The target was a flavin reductase-like domain-containing protein from Alphaproteobacteria. Its binding site drew on strand residues such as Thr48, Ala49, Asn67 and Tyr165, together with loops carrying Lys68 to Phe71, Gly100 to Ser104, Phe142, Thr143 and Arg168.

Target sequence: MTLTVNVGAAPQALEPVNSKDYVSAMSAHVSSVCVITTAIGGRRFGLTATAVSSVCASPPRLLICVNKSGFSHDRIIEAGHFCVNVLTEDQVSVAELFAGMKGSDVERFASGAWTNMPSGSPALTGAAAVFDCRTALISDQFTHSVIFGDVVAVNSQSGQDALLYGARRFRSLQKAPSELN

The first baseline was this 70-residue minibinder: SNYRVTKREFFVEEEEDEYGIYYDVTARLFQYDEELGEHVQFATISDPLYWFEDEADAEAAAEQMRELFR

Computed backbone of the complex, before any changes:
């Protein structure tokens, strides 16, 4: 058997997949639900998001992808800081409110209890975890901004089951068979 | 590339998936073109977390978004 490595070999010109097929395929990507929050000028802002990823632990950095169509996008960028609040299964109402499912004129911070992290960003009491971030870098990605955050403080609780989202539904982890007995 | 949003327009679109019919609040995103002296659309986007089962609710949400950016 002869192994050959083709460096620089490229397929024919590749066309992007259409957006509907892309969105359909992404429905299989089940993600934990977060609420991204910030504060500026004495006012609080936030949105529900699933596009959150750890970048590296040393130094502690994460990223979020924020849709430019939403009101909070410009507020998060202007503030220069934000929290990532990882939601639990019993915080569905918070997720719905910050997603705008009850209308964008409903006071979003009316659901849940909120404190502040050192950056001044709102932190949800009882969240599975809170990551308090200083904005480090912003990458303009067409319809979204990818915002990198240096994590400056955290709060977390053990024993909490994460709230999930996939295929347009909020979901819960199903316990492994070994845990059912 | 640099795609700064200088104007947004909101409208409702009917969609269908394996769970049935639903409604998106979709945004047209614009940036100002200095050479043309006008806002030029560069994208249309919706948020997968911002959808409704009832068209009337989606229309109300679209109007609320217009008010937020007025």
């Amino acid at each position: 058997m002869t192994l050959t490595v083709n460096v620089g070999a490229a397929p024919q010109a590749l066309e992007p997949v259409n957006s509907k097929d892309y969105v359909s395929a992404m429905s299989a990507h089940v993600s934990s639900v977060c609420v991204i929050t910030t504060a500026i000028g004495g006012r609080r802002f936030g949105l529900t998001a699933t596009a959150v990823s750890s970048v590296c632990a040393s130094p502690p950095r994460l990223l979020i992808c924020v849709n430019k169509s939403g009101f909070s996008h410009d507020r998060i960028i202007e503030a220069g800081h934000f929290c990532v609040n990882v939601l639990t299964e019993d915080q569905v109402s918070v997720a719905e409110l910050f997603a705008g499912m009850k209308g964008s004129d409903v006071e979003r911070f009316a659901s849940g209890a909120w404190t502040n992290m050192p950056s001044g960003s709102p932190a949800l009491t009882g969240a599975a975890a809170v990551f308090d971030c200083r904005t480090a870098l912003i990458s303009d990605q067409f319809t979204h901004s990818v915002i990198f955050g240096d994590v400056v403080a955290v709060n977390s609780q053990s024993g909490q089951d994460a709230l999930l989202y996939g295929a347009r539904r909020f979901r819960s982890l199903q316990k492994a068979p070994s845990e059912l007995n | 590339s640099n795609y700064r949003v200088t104007k947004r327009e909101f409208f409702v679109e009917e969609e269908e998936d394996e769970y049935g019919i639903y409604y998106d609040v979709t945004a047209r995103l614009f940036q100002y073109d200095e050479e043309l002296g006008e806002h030029v659309q560069f994208a249309t986007i919706s948020d997968p977390l911002y959808w409704f089962e009832d068209e009337a609710d989606a229309e109300a949400a679209a109007e609320q978004m217009r008010e937020l950016f007025r």

All structures and binding effects here came from computation, not measurement. Each mutant was made from the baseline, the best design so far, and compared with it.

The first mutation changed binder proline 48 to glutamate, at a loop position whose backbone hydrogen-bonded to target Tyr165. It was predicted to be helpful and joined the baseline. Glu48 kept that bond, while binder Tyr19 lost one to target Arg171, so the contacts did not explain the gain.

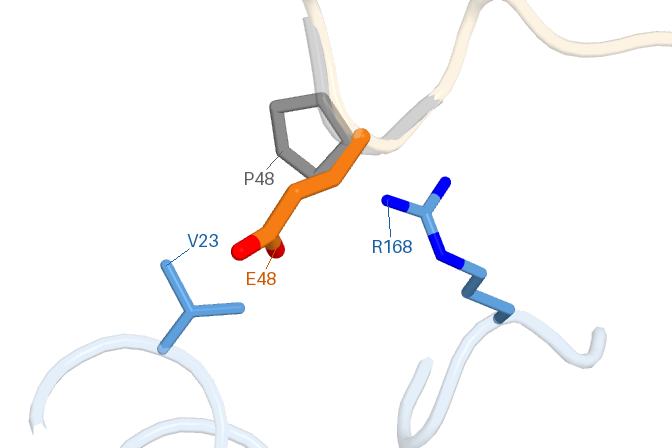
Proline 48 to glutamate near target Val23 and Arg168, with the old side chain gray, the new one orange and target residues blue. Only one of the repeated predictions is pictured each time, with dashes for its possible hydrogen bonds; the text counts only contacts that most of the models share.

Next came binder leucine 29 to alanine, at a strand position resting against target Ser69 and Thr143. The prediction was very harmful, and the mutant could not be placed reliably on the target. Alanine was probably too short to fill the space between those loops.

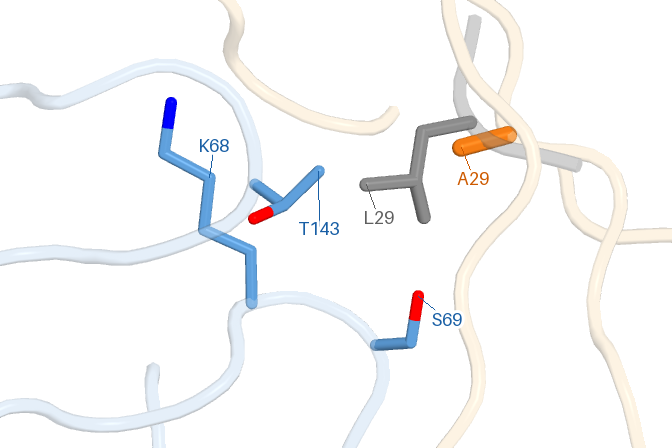
Leucine 29 to alanine, with target Lys68, Ser69 and Thr143.

One mutant paired binder aspartate 47 to glycine with phenylalanine 69 to leucine. The aspartate had grazed target Asn67, and the phenylalanine had lain against target Gly70 and Phe71. This was predicted to be very harmful. Leu69 retained only Phe71, and binder Glu48 lost its backbone bond, despite new packing elsewhere. A looser loop or the missing ring could have been responsible.

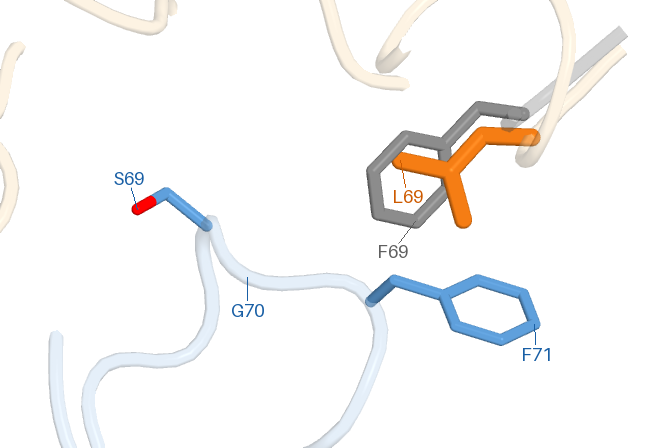
Phenylalanine 69 to leucine beside target Ser69, Gly70 and Phe71.

Binder serine 1 to glycine came with tyrosine 50 to leucine. Ser1 had only brushed target Asp140, while Tyr50 had sat against target Gly100. The pair was predicted to be helpful, and both entered the baseline. Leu50 reached target Met101 as well, and binder Leu49 and Trp51 added packing on target Thr50 and Arg169, respectively. Leucine may have seated the loop better, though it was not tested alone.

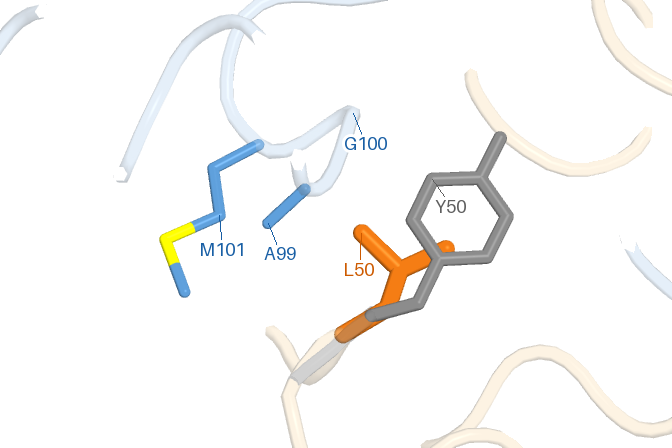
Tyrosine 50 to leucine, with target Ala99, Gly100 and Met101.

Binder alanine 60 to glutamate altered a helix position with no lasting target contact. Predicted to be harmless, it offered no gain and was not kept. Glutamate found no partner either, which probably explained the indifference.

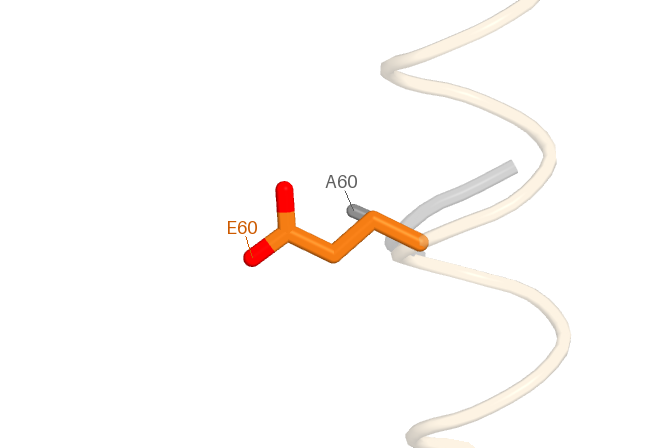
Alanine 60 to glutamate, with no target residue near enough to draw.

Binder tyrosine 22 to phenylalanine removed the hydroxyl from a strand residue leaning on target Arg168. This came out as harmless in the prediction, leaving the baseline unchanged. Phe22 made the same contact, suggesting that the ring, which can stack against arginine, did not need the hydroxyl.

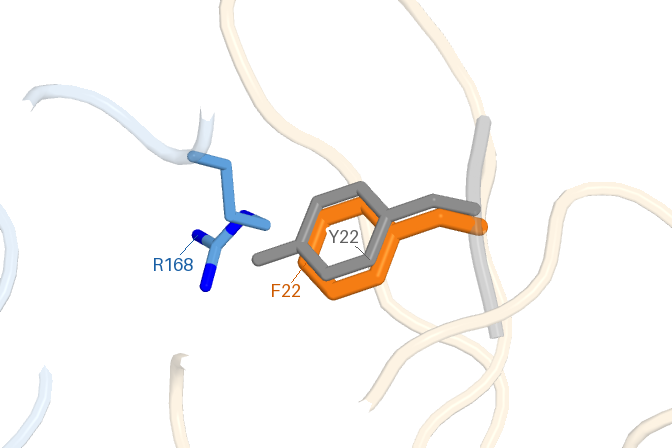
Tyrosine 22 to phenylalanine beside target Arg168.

Another mutant combined binder isoleucine 45 to threonine with glutamate 48 to proline. The strand residue Ile45 had packed against target Thr143 and His144, and Glu48 had bonded to target Tyr165 through its backbone. The combination was predicted to be harmful. Thr45 traded His144 for a hydrogen bond to target Asn67, and Pro48 kept the backbone bond. Restoring proline undid an earlier gain and may have accounted for the drop.

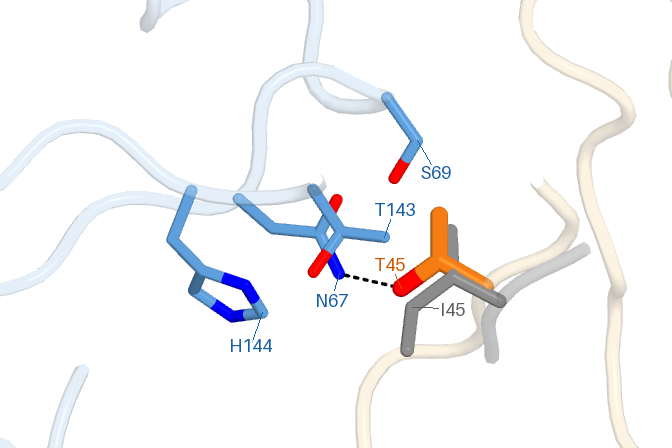
Isoleucine 45 to threonine among target Asn67, Ser69, Thr143 and His144.

Binder arginine 8 to glutamine was tried with tyrosine 22 to histidine. Arg8, on the first strand, had formed a salt bridge with target Asp74, hydrogen-bonded to the target's Lys68 backbone and touched its Ser69. Tyr22 had rested on target Arg168. The predicted effect was very harmful, with no trustworthy binding arrangement. Neutral glutamine could not preserve a salt bridge, but the smaller, more polar ring at 22 may also have contributed.

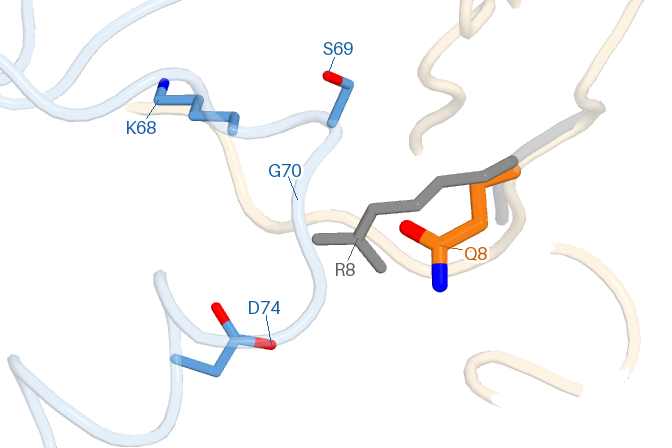
Arginine 8 to glutamine, laid onto the earlier design's pose, with target Lys68, Ser69, Gly70 and Asp74.

Binder glutamate 15 to glutamine and leucine 50 to glutamine were made together. Glu15 had formed a salt bridge with target Lys20, and Leu50 had covered target Gly100 and Met101. They were predicted to be harmless, and the baseline stayed. Gln15 had no stable contact, while Gln50 gave up Met101 but packed on Gly100 and hydrogen-bonded to its backbone. The salt bridge seemed dispensable, and the new bond may have offset the lost packing.

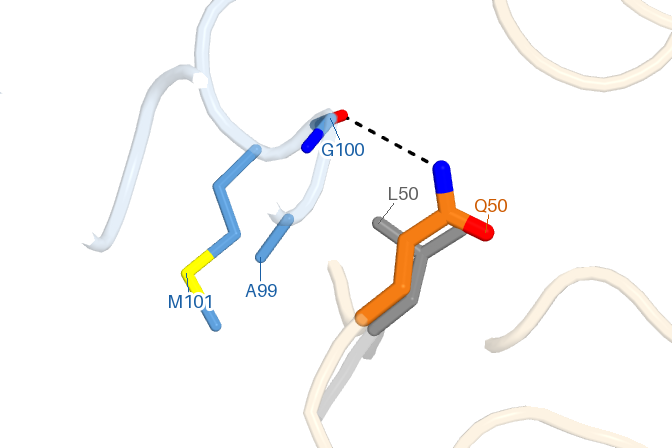
Leucine 50 to glutamine near target Ala99, Gly100 and Met101.

Binder alanine 43 to arginine accompanied aspartate 47 to serine. Ala43, on the third strand, had touched target Phe142, whereas Asp47 had hardly reached target Asn67. The modelled outcome was very harmful, and no dependable complex emerged. Arginine may have crowded the target loop, although this was also another setback involving the loss of Asp47.

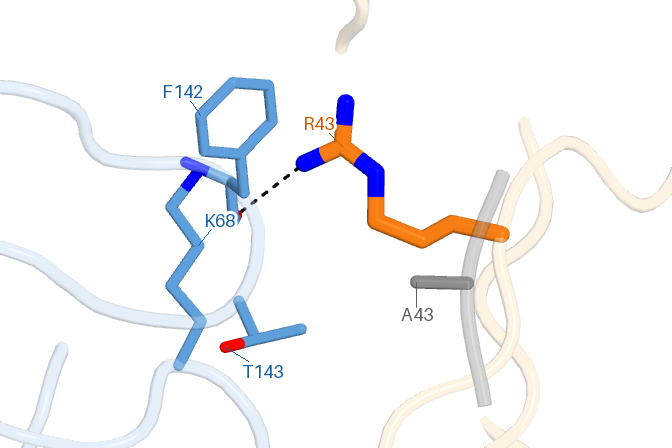
Alanine 43 to arginine, with target Lys68, Phe142 and Thr143.

Binder alanine 43 to glycine was then paired with isoleucine 45 to threonine, replacing residues that had packed on target Phe142 and on target Thr143 and His144, respectively. This mutant was predicted to be helpful and became the baseline. Gly43 only skimmed Thr143, while Thr45 packed against it and both touched and hydrogen-bonded to target Asn67. Binder Glu48 gained a hydrogen bond to target Thr50, which binder Leu49 stopped touching. Smaller side chains may have let the strand settle, but threonine's mixed history left the credit with the pair.

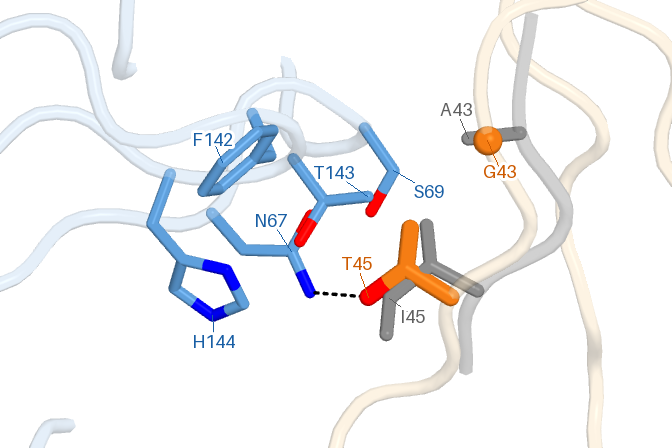
Isoleucine 45 to threonine and alanine 43 to glycine, with target Asn67, Ser69, Phe142, Thr143 and His144.

The next mutant carried binder aspartate 17 to methionine and leucine 50 to glycine. The loop residue Asp17 had made a salt bridge with target Arg168, and Leu50 had lain over target Gly100 and Met101. Together they were predicted to be very harmful, leaving the binder's placement uncertain. Losing the charge pair, losing the side chain at 50, or both could have explained it.

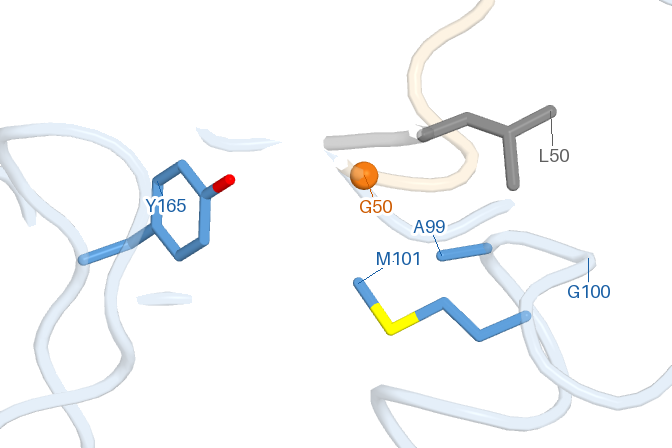
Leucine 50 to glycine, laid onto the earlier design's pose, with target Ala99, Gly100, Met101 and Tyr165.

Binder leucine 50 to lysine went with leucine 68 to glutamine. Leu50 had contacted target Gly100 and Met101, and the helix residue Leu68 had contacted target Phe71 and Ser104. The predicted result was very harmful, again without a credible bound structure. Since glutamine had been tolerated at 50, polarity there seemed an insufficient explanation. Lysine's charge or weaker packing against Phe71 was more plausible.

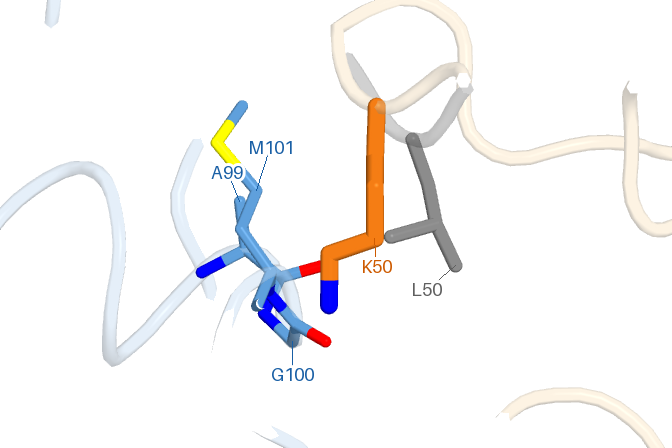
Leucine 50 to lysine, laid onto the earlier design's pose, near target Ala99, Gly100 and Met101.

Binder leucine 29 to valine was combined with phenylalanine 69 to tyrosine. Leu29 had nestled against target Ser69 and Thr143, and Phe69 against target Phe71. These mutations were predicted to be very harmful. Tyr69 kept its packing and added hydrogen bonds to the target backbone from Ser69 to Phe71, but Val29 scarcely reached its partners. As with alanine, a short side chain at 29 was the likely problem, though tyrosine could not be cleared.

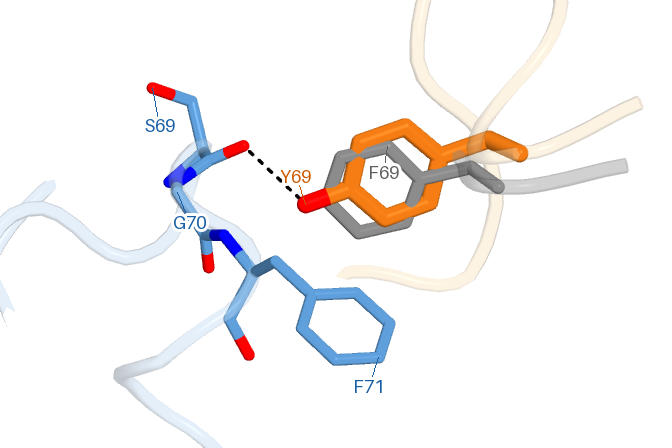
Phenylalanine 69 to tyrosine beside target Ser69, Gly70 and Phe71.

Binder glycine 1 to histidine and glycine 43 to histidine added rings where the binder had just grazed target Asp140 and Thr143, respectively. The prediction marked them as harmful. His1 remained marginal and His43 packed on target Phe142 and Thr143, but binder Tyr3 lost Phe142, Leu29 lost Thr143, and Glu48 lost its backbone bond. Bulk at 43 may have displaced its neighbors, consistent with the arginine mutant.

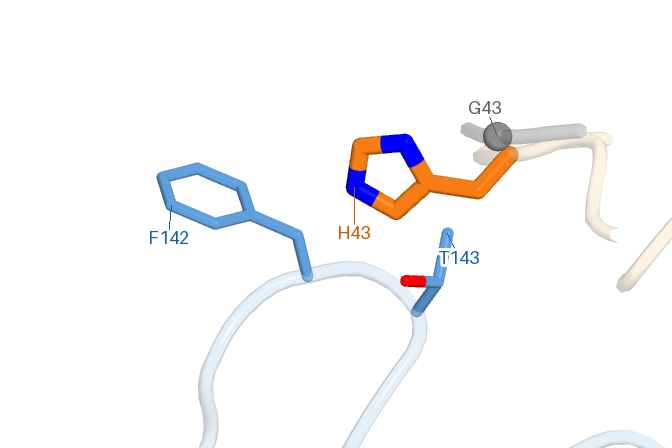
Glycine 43 to histidine, with target Phe142 and Thr143.

Binder aspartate 17 to phenylalanine and tyrosine 22 to methionine changed partners of target Arg168, which had held it by a salt bridge and by packing, respectively. The mutant was predicted to be harmful. Phe17 packed on the arginine, but Met22 made no consistent contact, and binder Gln64 let go of target Gly103 and Ser104. Arg168 appeared better served by an acid and a ring in their original places.

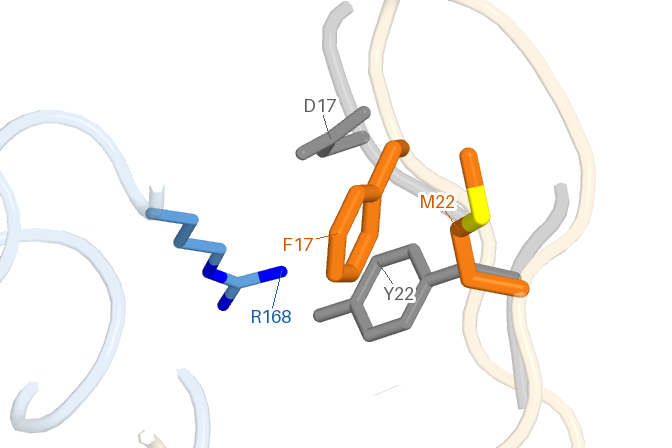
Aspartate 17 to phenylalanine and tyrosine 22 to methionine around target Arg168.

Binder tyrosine 3 to glycine arrived with leucine 49 to tyrosine. Tyr3 had packed on target Asp140 and Phe142, with backbone bonds to target Lys68 and Asp140. Leu49 had sat against target Thr48, Ala49 and Tyr165. The computed effect was very harmful. Gly3 kept only the backbone bonds. Tyr49 added packing on target Thr50 and Ala99 and hydrogen bonds to Thr50, yet binder Glu48 lost its backbone bond. The missing ring at 3 or a strained fit at 49 may have outweighed those additions.

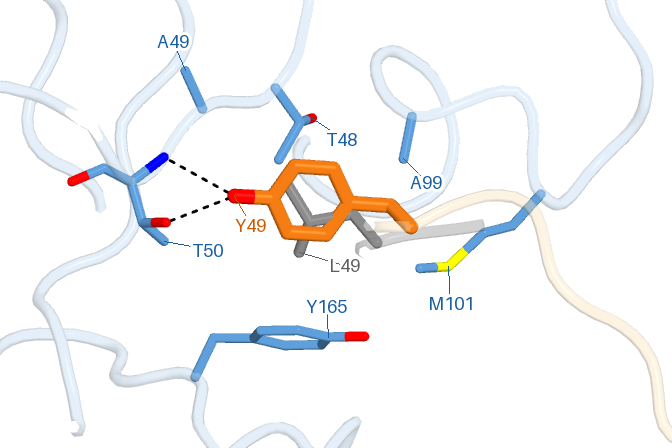
Leucine 49 to tyrosine among target Thr48, Ala49, Thr50, Ala99, Met101 and Tyr165.

Binder leucine 68 to glutamate was joined by phenylalanine 69 to histidine. Both helix residues had pressed against target Phe71, with Leu68 also reaching target Ser104. This was predicted to be harmful. Both replacements still touched Phe71, and His69 hydrogen-bonded to the target's Ser69 backbone, but the Ser104 contact vanished. Polar side chains probably made a poorer cover for the aromatic ring.

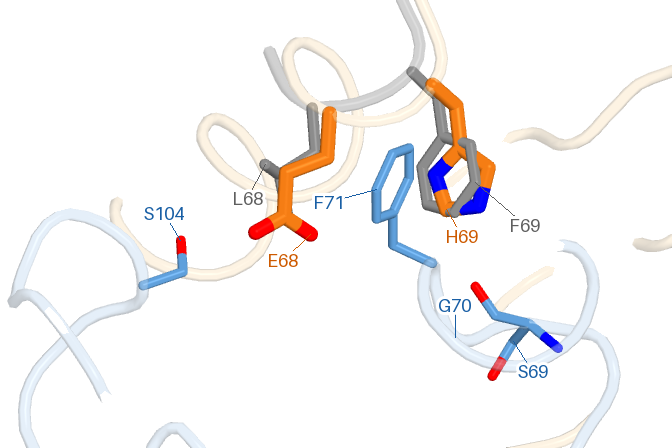
Phenylalanine 69 to histidine and leucine 68 to glutamate, with target Ser69, Gly70, Phe71 and Ser104.

The best design overall carried serine 1 to glycine, alanine 43 to glycine, isoleucine 45 to threonine, proline 48 to glutamate and tyrosine 50 to leucine. It was predicted to be a large improvement on the start, with a confidently modelled interface.

Final sequence: GNYRVTKREFFVEEEEDEYGIYYDVTARLFQYDEELGEHVQFGTTSDELLWFEDEADAEAAAEQMRELFR

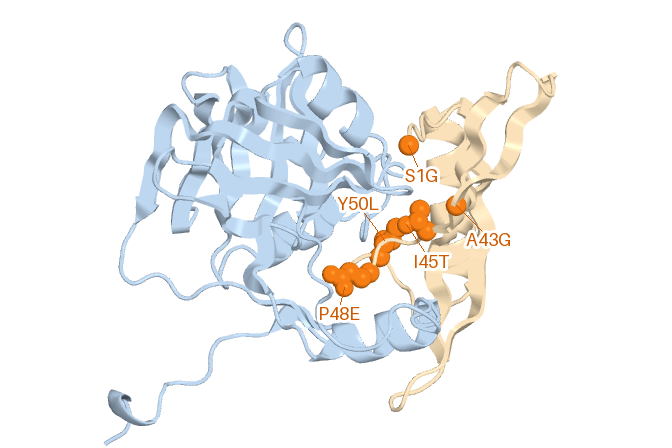
The final complex, with the target pale blue, the binder pale orange and side chains that differ from the start as orange spheres.

For this target, the predictions favored leucine's reach at binder position 29, against target Ser69 and Thr143, and glutamate over proline at 48, near target Thr50 and Tyr165. Those preferences were isolated by single mutations, as was the tolerance for either tyrosine or phenylalanine at 22.

The rest came from paired mutations and modelled contacts. The predictions favored a tiny binder residue at 43 alongside a hydrogen-bonding threonine at 45 for target Asn67. In the following loop, Leu49 and Trp51 met target Tyr165, while an uncharged, medium-sized residue at 50 suited target Gly100. Binder Arg8 and Asp17 supplied opposite charges for target Asp74 and Arg168. Binder Tyr3 covered target Phe142, Gln64 bonded to the target's Ser104 backbone, and nonpolar Leu68 and Phe69 covered target Phe71.

The predictions argued against shortening binder residue 29 and, less directly, against adding bulk at 43 or 49, replacing Asp47, removing the charges at 8 or 17, or making the helix end polar. Extra hydrogen bonds were no guarantee of better predicted binding when existing packing was lost.